The target is a DUF1905 domain-containing protein from Alphaproteobacteria.

Target sequence, possibly a single domain: MAEGFTFTARILRKEAFLPRYVVVKPEFVLGRTGSFAALVSLNGSAPFARTVHPWGKGSEAFFFNLTEPQCRKAGVDTGSVCEVRVEPLDR

Starting nanobody (VHH), numbered sequentially along the chain: QVQLQESGGGLVQPGGSLRLSCAASGSTISGHDIGWYRQAPGKQREPVAISTIGDDPYYAEPVKGRFTISRDNAQNKVYLQMNSLKPEDTAVYYCWLYERRTDLESWGQGTQVTVSS

Computed backbone of the complex, before any changes:
Amino acid sequence: MAEGFTFTARILRKEAFLPRYVVVKPEFVLGRTGSFAALVSLNGSAPFARTVHPWGKGSEAFFFNLTEPQCRKAGVDTGSVCEVRVEPLDR
Amino acid sequence: QVQLQESGGGLVQPGGSLRLSCAASGSTISGHDIGWYRQAPGKQREPVAISTIGDDPYYAEPVKGRFTISRDNAQNKVYLQMNSLKPEDTAVYYCWLYERRTDLESWGQGTQVTVSS
Repeated sequence: MAEGFTFTARILRKEAFLPRYVVVKPEFVLGRTGSFAALVSLNGSAPFARTVHPWGKGSEAFFFNLTEPQCRKAGVDTGSVCEVRVEPLDR
Repeated sequence: QVQLQESGGGLVQPGGSLRLSCAASGSTISGHDIGWYRQAPGKQREPVAISTIGDDPYYAEPVKGRFTISRDNAQNKVYLQMNSLKPEDTAVYYCWLYERRTDLESWGQGTQVTVSS
């Protein structure tokens, strides 16, 4: 059963024209094989919906993207270290 | 390790079209950002069109409305449909794949596109 979980993460971005994203370590997504919908909160801010995606074949980690407004509303940006709360919506 | 092989480049007249293809091997393209950069003589390599996971594709301003990126996860390929080509589009086009988890980039060898009357 997937319960909500919390972890500390750095907001990543490879290039300015690509989306910001957060890595979800394998220990938080054990037993999952595909994308799932979740509510995400950053630093205790108002939650927002995201799809959490696997990294394809061979990868056990997942990730989700962040939009510019979501980052702005939470007061974070690329390189910020923040507390991330994820509440899966599929269970 | 991912290997990328481009095809579809060539010589075309202004206003013409070309379709570039990039075949990936060594890993699936699912879950990765993949797309195209280009480099014209004497210029820096620049992003052209990138298929991102979880978002709409990125397109550079000079190519918006003329180029379309697509991917075929089943065949492990990405395509760049280039319409209304202009001499300014002349460049070597490189396939590019980014593995977010490892922060590793993979590059193809490039395919030449020449737009000339």

All structures and binding effects described here are computed predictions, not laboratory measurements.

## Trial 1

His32Tyr/Tyr98Trp is predicted to leave binding about the same. In CDR1, His32 only grazes target Trp55, whereas Tyr32 hydrogen-bonds to the backbone of target Lys57. In CDR3, the larger Trp98 keeps the tyrosine's packing against target Lys14 and adds Leu18 and Tyr21, but binder Trp96 loses Leu18. The extra contacts bring no clear advantage, and the starting design remains the parent sequence.

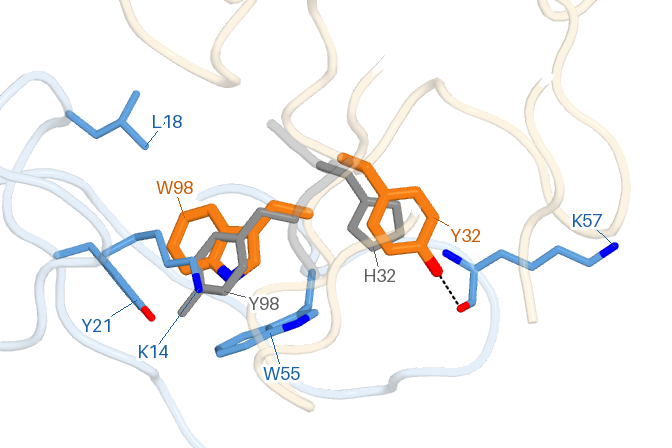
His32Tyr/Tyr98Trp near target Lys14, Leu18, Tyr21, Trp55 and Lys57, with old side chains gray, new ones orange and target residues blue. Each close-up shows one of several predicted models, with close polar atoms joined by dashes; the description keeps to bonds found in a majority of the models.

## Trial 2

Pro57Thr/Arg101Pro is predicted to impair binding severely. In the parent sequence, CDR2 Pro57 has no consistent target contact and CDR3 Arg101 rests against target Trp55. The variant cannot be placed reliably on the target. Removing one proline and adding another may reshape both loops, and neither edit is kept.

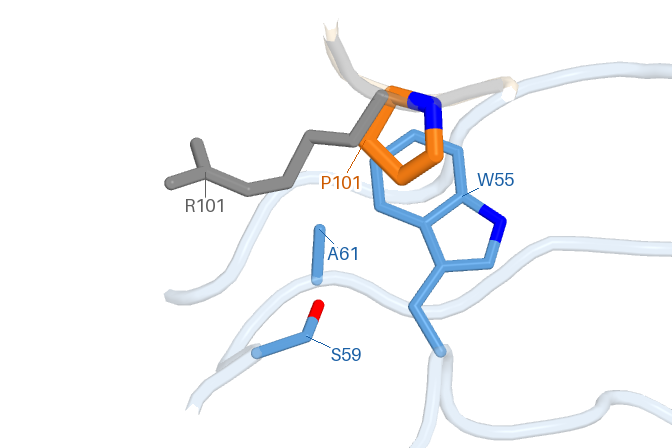
Arg101Pro, overlaid on the parent sequence's pose, near target Trp55, Ser59 and Ala61.

## Trial 3

With Arg100Phe/Arg101Lys, predicted binding is much weaker. CDR3 Arg100 ordinarily lies against target Tyr21, Trp55 and Phe63 and hydrogen-bonds to Asn65. Phenylalanine cannot supply that bond, while lysine at 101 at least preserves the charge. This suggests position 100 is the costlier change, although no dependable pose emerges to check it against.

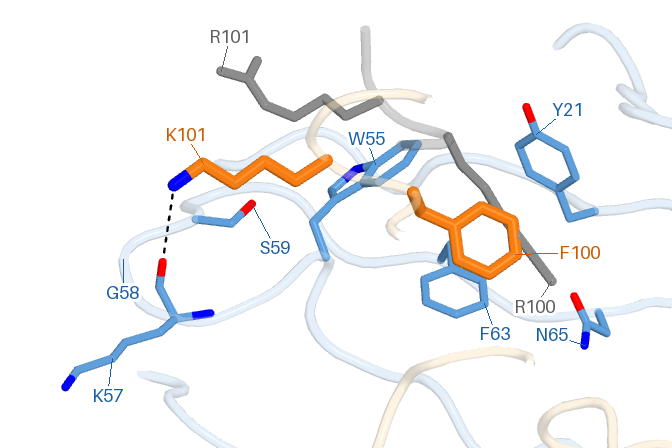
Arg100Phe/Arg101Lys near target Tyr21, Trp55, Phe63 and Asn65.

## Trial 4

His32Tyr/Thr52Val is predicted to improve binding. In CDR2, Thr52 packs against target Pro19, and Val52 reaches Leu18 as well. Exchanging a hydroxyl for a methyl plausibly suits these nonpolar neighbors. Tyr32 makes no stable contact this time, binder Tyr37 gains target Phe17, and binder Ile50 and Trp96 lose Leu18. Valine is the likelier contributor, but is not tested alone. Both edits enter the parent sequence.

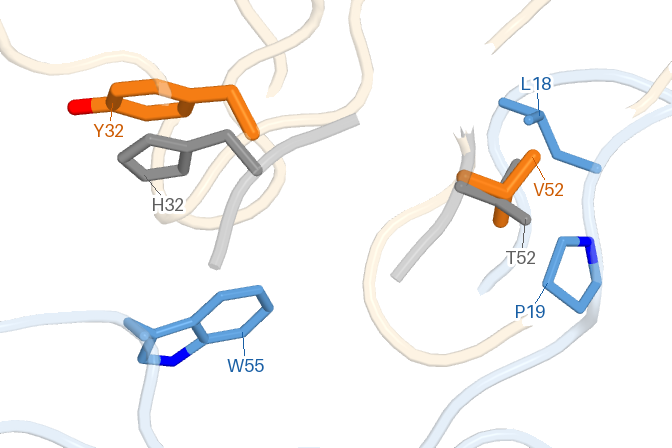
His32Tyr/Thr52Val near target Leu18, Pro19 and Trp55.

## Trial 5

Ser30Gly/Tyr98Arg is expected to impair binding sharply. CDR1 Ser30 only brushes target Trp55, while Tyr98 packs against target Lys14. Arginine would put a positive charge beside that lysine, and glycine may loosen CDR1. Both explanations are tentative because the variant's placement is uncertain.

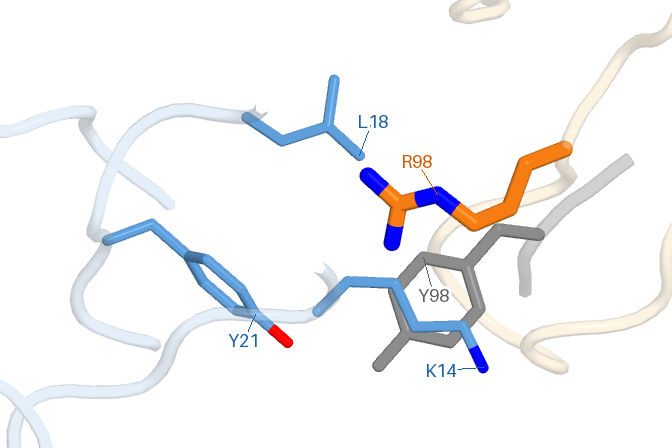
Tyr98Arg near target Lys14, Leu18 and Tyr21.

## Trial 6

For Tyr98Trp/Arg101Tyr, the prediction is improved binding. Trp98 again extends from target Lys14 to Leu18 and Tyr21. Where Arg101 touches only target Trp55, Tyr101 also covers Val23 and Ala61, a nonpolar patch that probably favors an uncharged side chain. Binder Gly31 gains a backbone hydrogen bond with target Gly56, though some packing on target Phe17 and Leu18 is lost. Trp98 brought no net gain in trial 1, so the benefit may depend on Tyr101 or the new background. Both edits are carried forward.

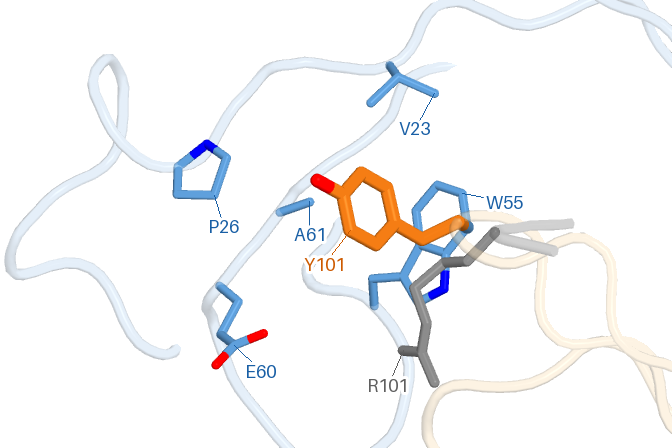
Arg101Tyr near target Val23, Trp55 and Ala61.

## Trial 7

Val52Asn/Glu99Leu is predicted to impair binding greatly. Val52 sits against target Pro19 and CDR3 Glu99 lightly touches target Trp55, but neither replacement holds a contact. Asparagine's polar amide is probably a poor partner for the proline ring, though Leu99 may share responsibility.

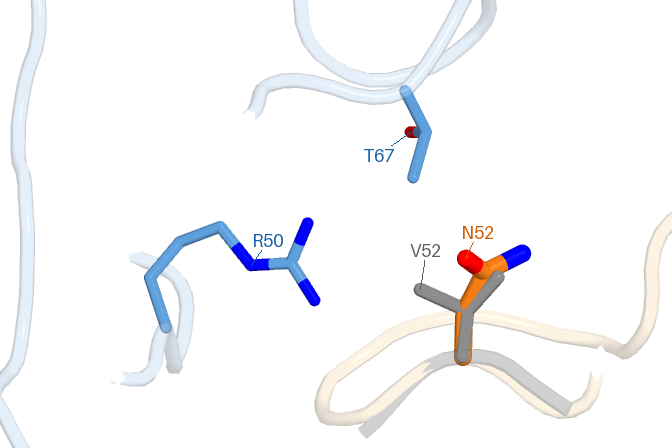
Val52Asn, with the earlier binder overlaid on the new pose, near target Arg50 and Thr67.

## Trial 8

Modelled binding is impaired by Ser27Glu/Gly31Ser, both in CDR1. Ser27 hardly reaches target Lys57, whereas Glu27 forms a salt bridge with it. However, Ser31 loses the glycine's backbone hydrogen bond with target Gly56. Binder Gly54 also trades its bond to target Asn65 for one to Arg50, and Arg100 slips off target Tyr21. The salt bridge apparently cannot offset these losses.

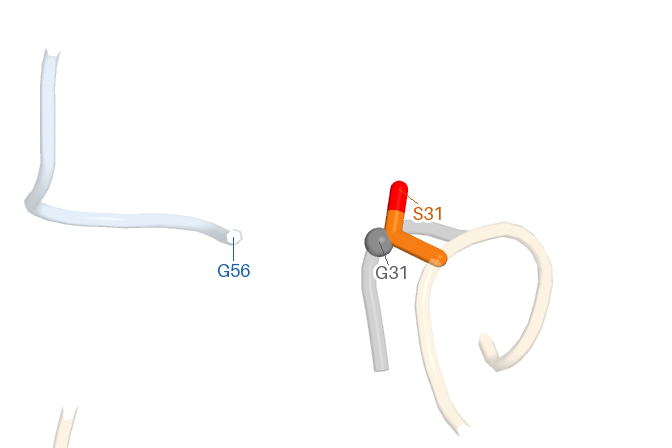
Gly31Ser near target Gly56.

## Trial 9

Trp98Met/Arg100Lys brings a large predicted impairment of binding. Methionine lacks the broad ring that Trp98 lays across target Lys14, Leu18 and Tyr21. Lysine keeps the charge of Arg100 but lacks its flat guanidinium group, which suits packing among aromatic rings while donating hydrogen bonds. No credible pose results, and either loss could be responsible.

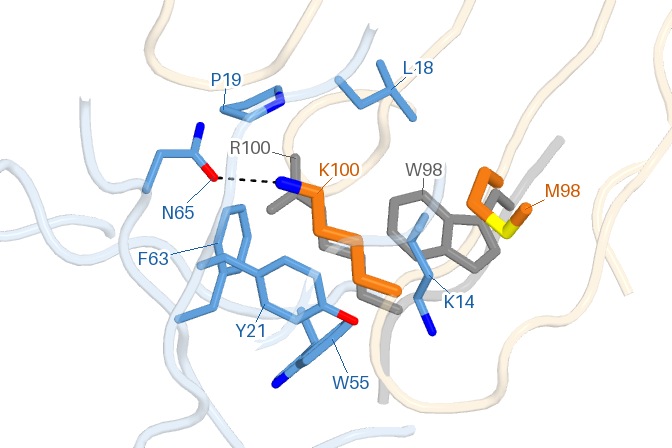
Trp98Met/Arg100Lys near target Lys14, Leu18, Tyr21, Trp55, Phe63 and Asn65.

## Trial 10

Glu99Met/Arg100Phe is predicted to impair binding heavily. Glu99 has only a marginal contact with target Trp55, whereas Arg100 engages three aromatic residues and Asn65. As in trial 3, the complex cannot be modelled with confidence. Phe100 is common to both variants, suggesting that a ring alone cannot stand in for arginine.

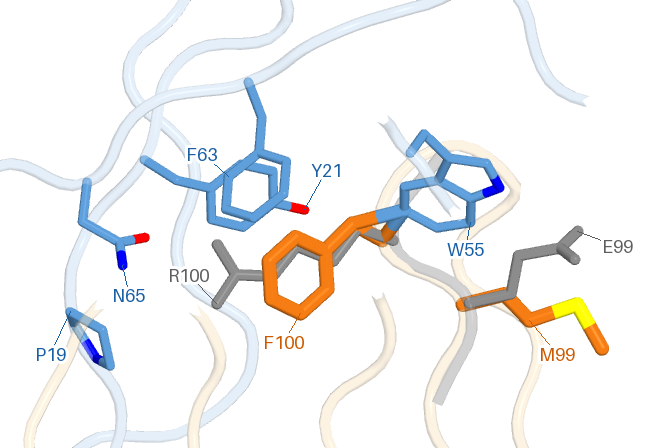
Glu99Met/Arg100Phe near target Tyr21, Trp55, Phe63 and Asn65.

## Trial 11

Predicted binding falls steeply with Tyr58Leu/Arg100Val. In CDR2, Leu58 retains the tyrosine's contact with target Phe17 and adds Leu18. Val100 still meets target Tyr21 and Trp55, but this short, nonpolar side chain loses Phe63 and the hydrogen bond to Asn65. Binder Gly54 releases Asn65 too. New contacts elsewhere, including a salt bridge from binder Asp55 to target Arg50, do not appear to compensate.

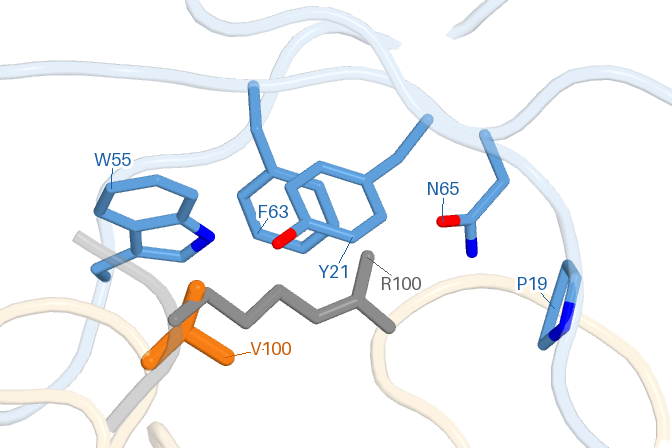
Arg100Val near target Tyr21, Trp55, Phe63 and Asn65.

## Trial 12

Gly31His/Tyr101Val is predicted to improve binding. Like the glycine, His31 hydrogen-bonds to the backbone of target Gly56, and it adds packing against Pro54 and Trp55. Val101 covers the same target Val23, Trp55 and Ala61 as the tyrosine, so a small hydrophobic group seems sufficient. Binder Tyr32 and Thr102 now also meet Trp55. Fuller enclosure of that tryptophan may explain the gain, and the pair joins the parent sequence.

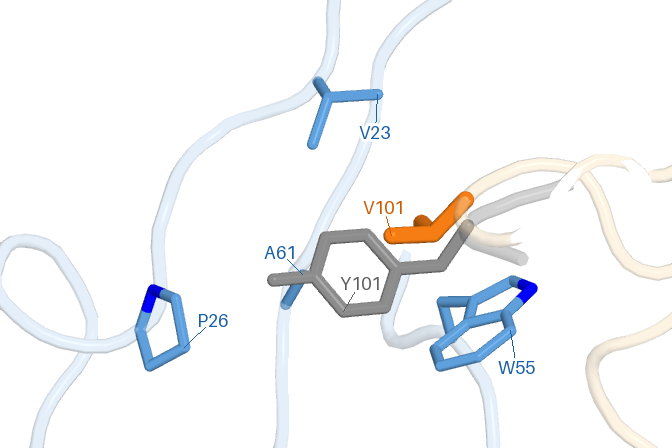
Tyr101Val near target Val23, Trp55 and Ala61.

## Trial 13

Tyr58Asn/Arg100His is computed to impair binding substantially. Asn58 stays against target Phe17 and adds a hydrogen bond to its backbone. His100 packs among target Tyr21, Trp55 and Phe63, but makes neither of the arginine's hydrogen bonds, to Tyr21 and Asn65. Binder Gly54 loses Asn65 and Ile53 loses target His53. Packing alone again seems insufficient at position 100.

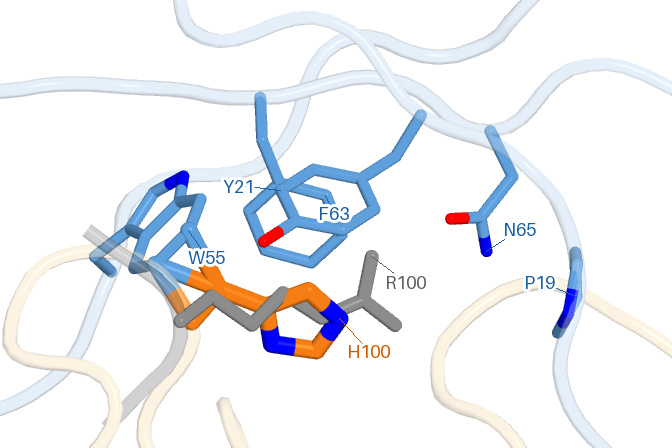
Arg100His near target Tyr21, Trp55, Phe63 and Asn65.

## Trial 14

Gly54Leu/Tyr58Asn also carries a large predicted impairment of binding. CDR2 Leu54 packs against target His53 but gives up the glycine's backbone hydrogen bond to Asn65, perhaps because the loop must shift to fit a side chain. Asn58 behaves as in trial 13, while binder His31 and Tyr32 lose packing along target Pro54 to Gly56. Since Asn58 appears in both trials, it may be costly itself.

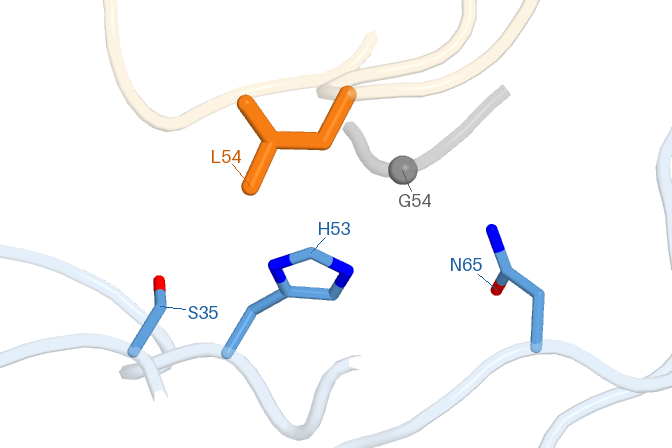
Gly54Leu near target Ser35, His53 and Asn65.

## Trial 15

Trp96Phe/Arg100Tyr is predicted to impair binding markedly. CDR3 Trp96 scarcely contacts target Leu18, although it may support the loop. Tyrosine offers a ring and a hydroxyl at position 100, but not the charge or geometry with which arginine meets target Tyr21, Phe63 and Asn65. With no trustworthy pose, the two effects cannot be separated.

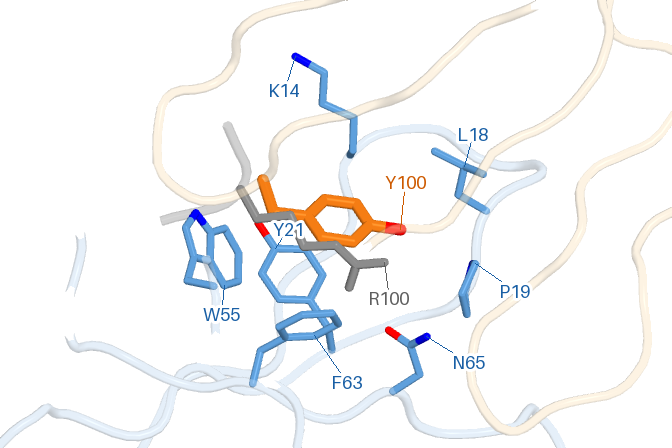
Arg100Tyr near target Tyr21, Trp55, Phe63 and Asn65.

## Trial 16

With Asp55Glu/Tyr58Leu, binding is expected to be impaired. CDR2 Asp55 only skims target Pro19 and Asn65, while the longer Glu55 forms a salt bridge with target Arg50 and a hydrogen bond to Asn65. Leu58 adds target Leu18 to Phe17. Binder Gly54, however, loses its backbone bond to Asn65. That loss or the missing Tyr58 ring may outweigh the gains, but the contacts do not settle it.

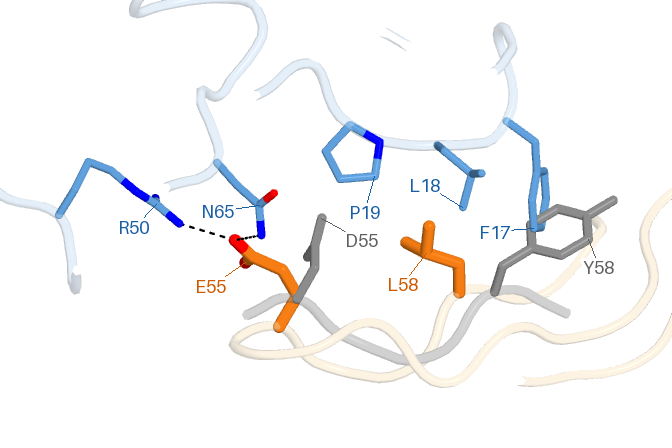
Asp55Glu/Tyr58Leu near target Phe17, Leu18, Arg50 and Asn65.

## Trial 17

Trp98Tyr/Val101Pro is predicted to impair binding considerably. Tyr98 keeps target Lys14 and hydrogen-bonds to Tyr21, but loses the tryptophan's packing on Leu18 and Tyr21. Pro101 retains target Trp55 and Ala61 while exchanging Val23 for Phe63. Reduced hydrophobic coverage and a constrained CDR3 backbone could both contribute.

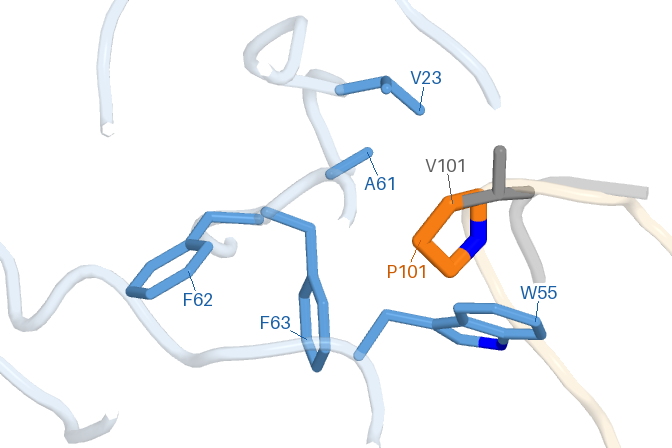
Val101Pro near target Val23, Trp55, Ala61 and Phe63.

## Trial 18

Tyr32His/Val101Pro impairs predicted binding. His32 keeps none of the tyrosine's packing against target Trp55 and Gly56. Pro101 stays on target Trp55 but leaves Val23 and Ala61 for Gly56 and Ser59. Binder Trp98 also loses target Leu18, and Gly54 loses Asn65. Every variant with Pro101 has fared worse, hinting that it distorts CDR3, though it always comes with another edit.

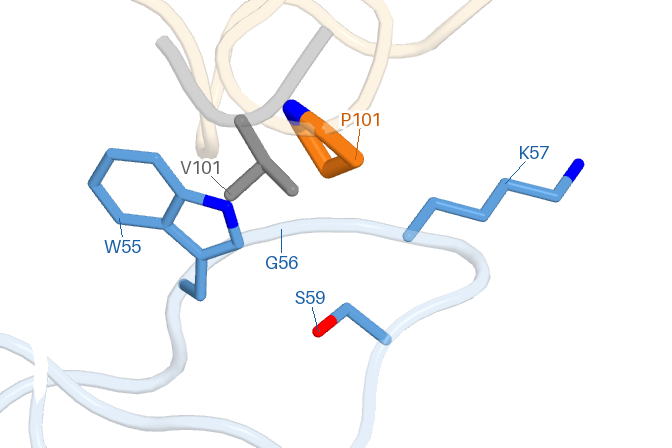
Val101Pro, with the earlier binder overlaid on the new pose, near target Trp55, Gly56, Lys57 and Ser59.

## Trial 19

A large impairment of binding is predicted for Ile50Pro/Asp55Asn. CDR2 Ile50 only grazes target Phe17 and Leu18, and Pro50 packs against Leu18, while Asn55 loses the aspartate's faint contacts. Farther away, binder His31 and Tyr32 both come off target Trp55. Proline may disturb the strand leading into CDR2 and shift the binder. The parent sequence stays unchanged.

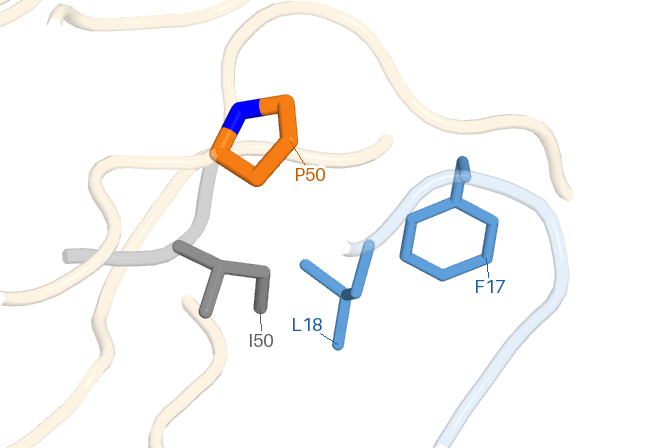
Ile50Pro near target Phe17 and Leu18.

## Final design

The best design comes from trial 12 and carries Gly31His/His32Tyr/Thr52Val/Tyr98Trp/Arg101Val relative to the start. It is predicted to bind far better than the starting nanobody, and its interface is modelled with confidence.

Final sequence: QVQLQESGGGLVQPGGSLRLSCAASGSTISHYDIGWYRQAPGKQREPVAISVIGDDPYYAEPVKGRFTISRDNAQNKVYLQMNSLKPEDTAVYYCWLWERVTDLESWGQGTQVTVSS

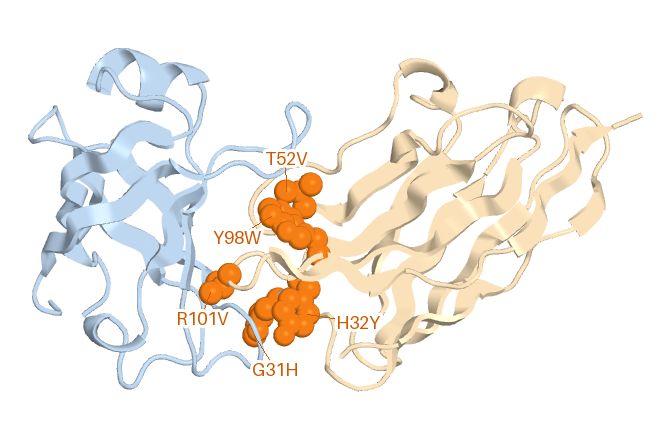
The final complex, with the target pale blue, the binder pale orange and side chains that differ from the start as orange spheres.

## What the predictions favor

Since all edits come in pairs, preferences at single positions are inferences. The most consistent is for arginine at binder position 100, packed against target Tyr21 and Phe63 and hydrogen-bonded to Asn65. Every variant replacing it, even with lysine, fares far worse. Binder Ile53 and Gly54 also hold Asn65 through their backbones, and every variant seen to lose the Gly54 bond fares worse.

Around this center, the predictions favor ring-bearing His31 and Tyr32 against target Trp55, and a hydrophobic residue such as Val101 over target Val23 and Ala61. They also favor the broad Trp98 across target Lys14, Leu18 and Tyr21, nonpolar Val52 on target Pro19, and aromatic Tyr58 with framework Pro47 on target Phe17. Binder Asp103 and Glu105 form salt bridges with target Lys14, though neither is varied.

The predictions argue against proline at binder positions 50 and 101, asparagine at 52, bulk at 54 and positive charge at 98. New salt bridges to target Arg50 or Lys57 do not appear worth having when they come at the expense of the hydrogen bonds to Asn65.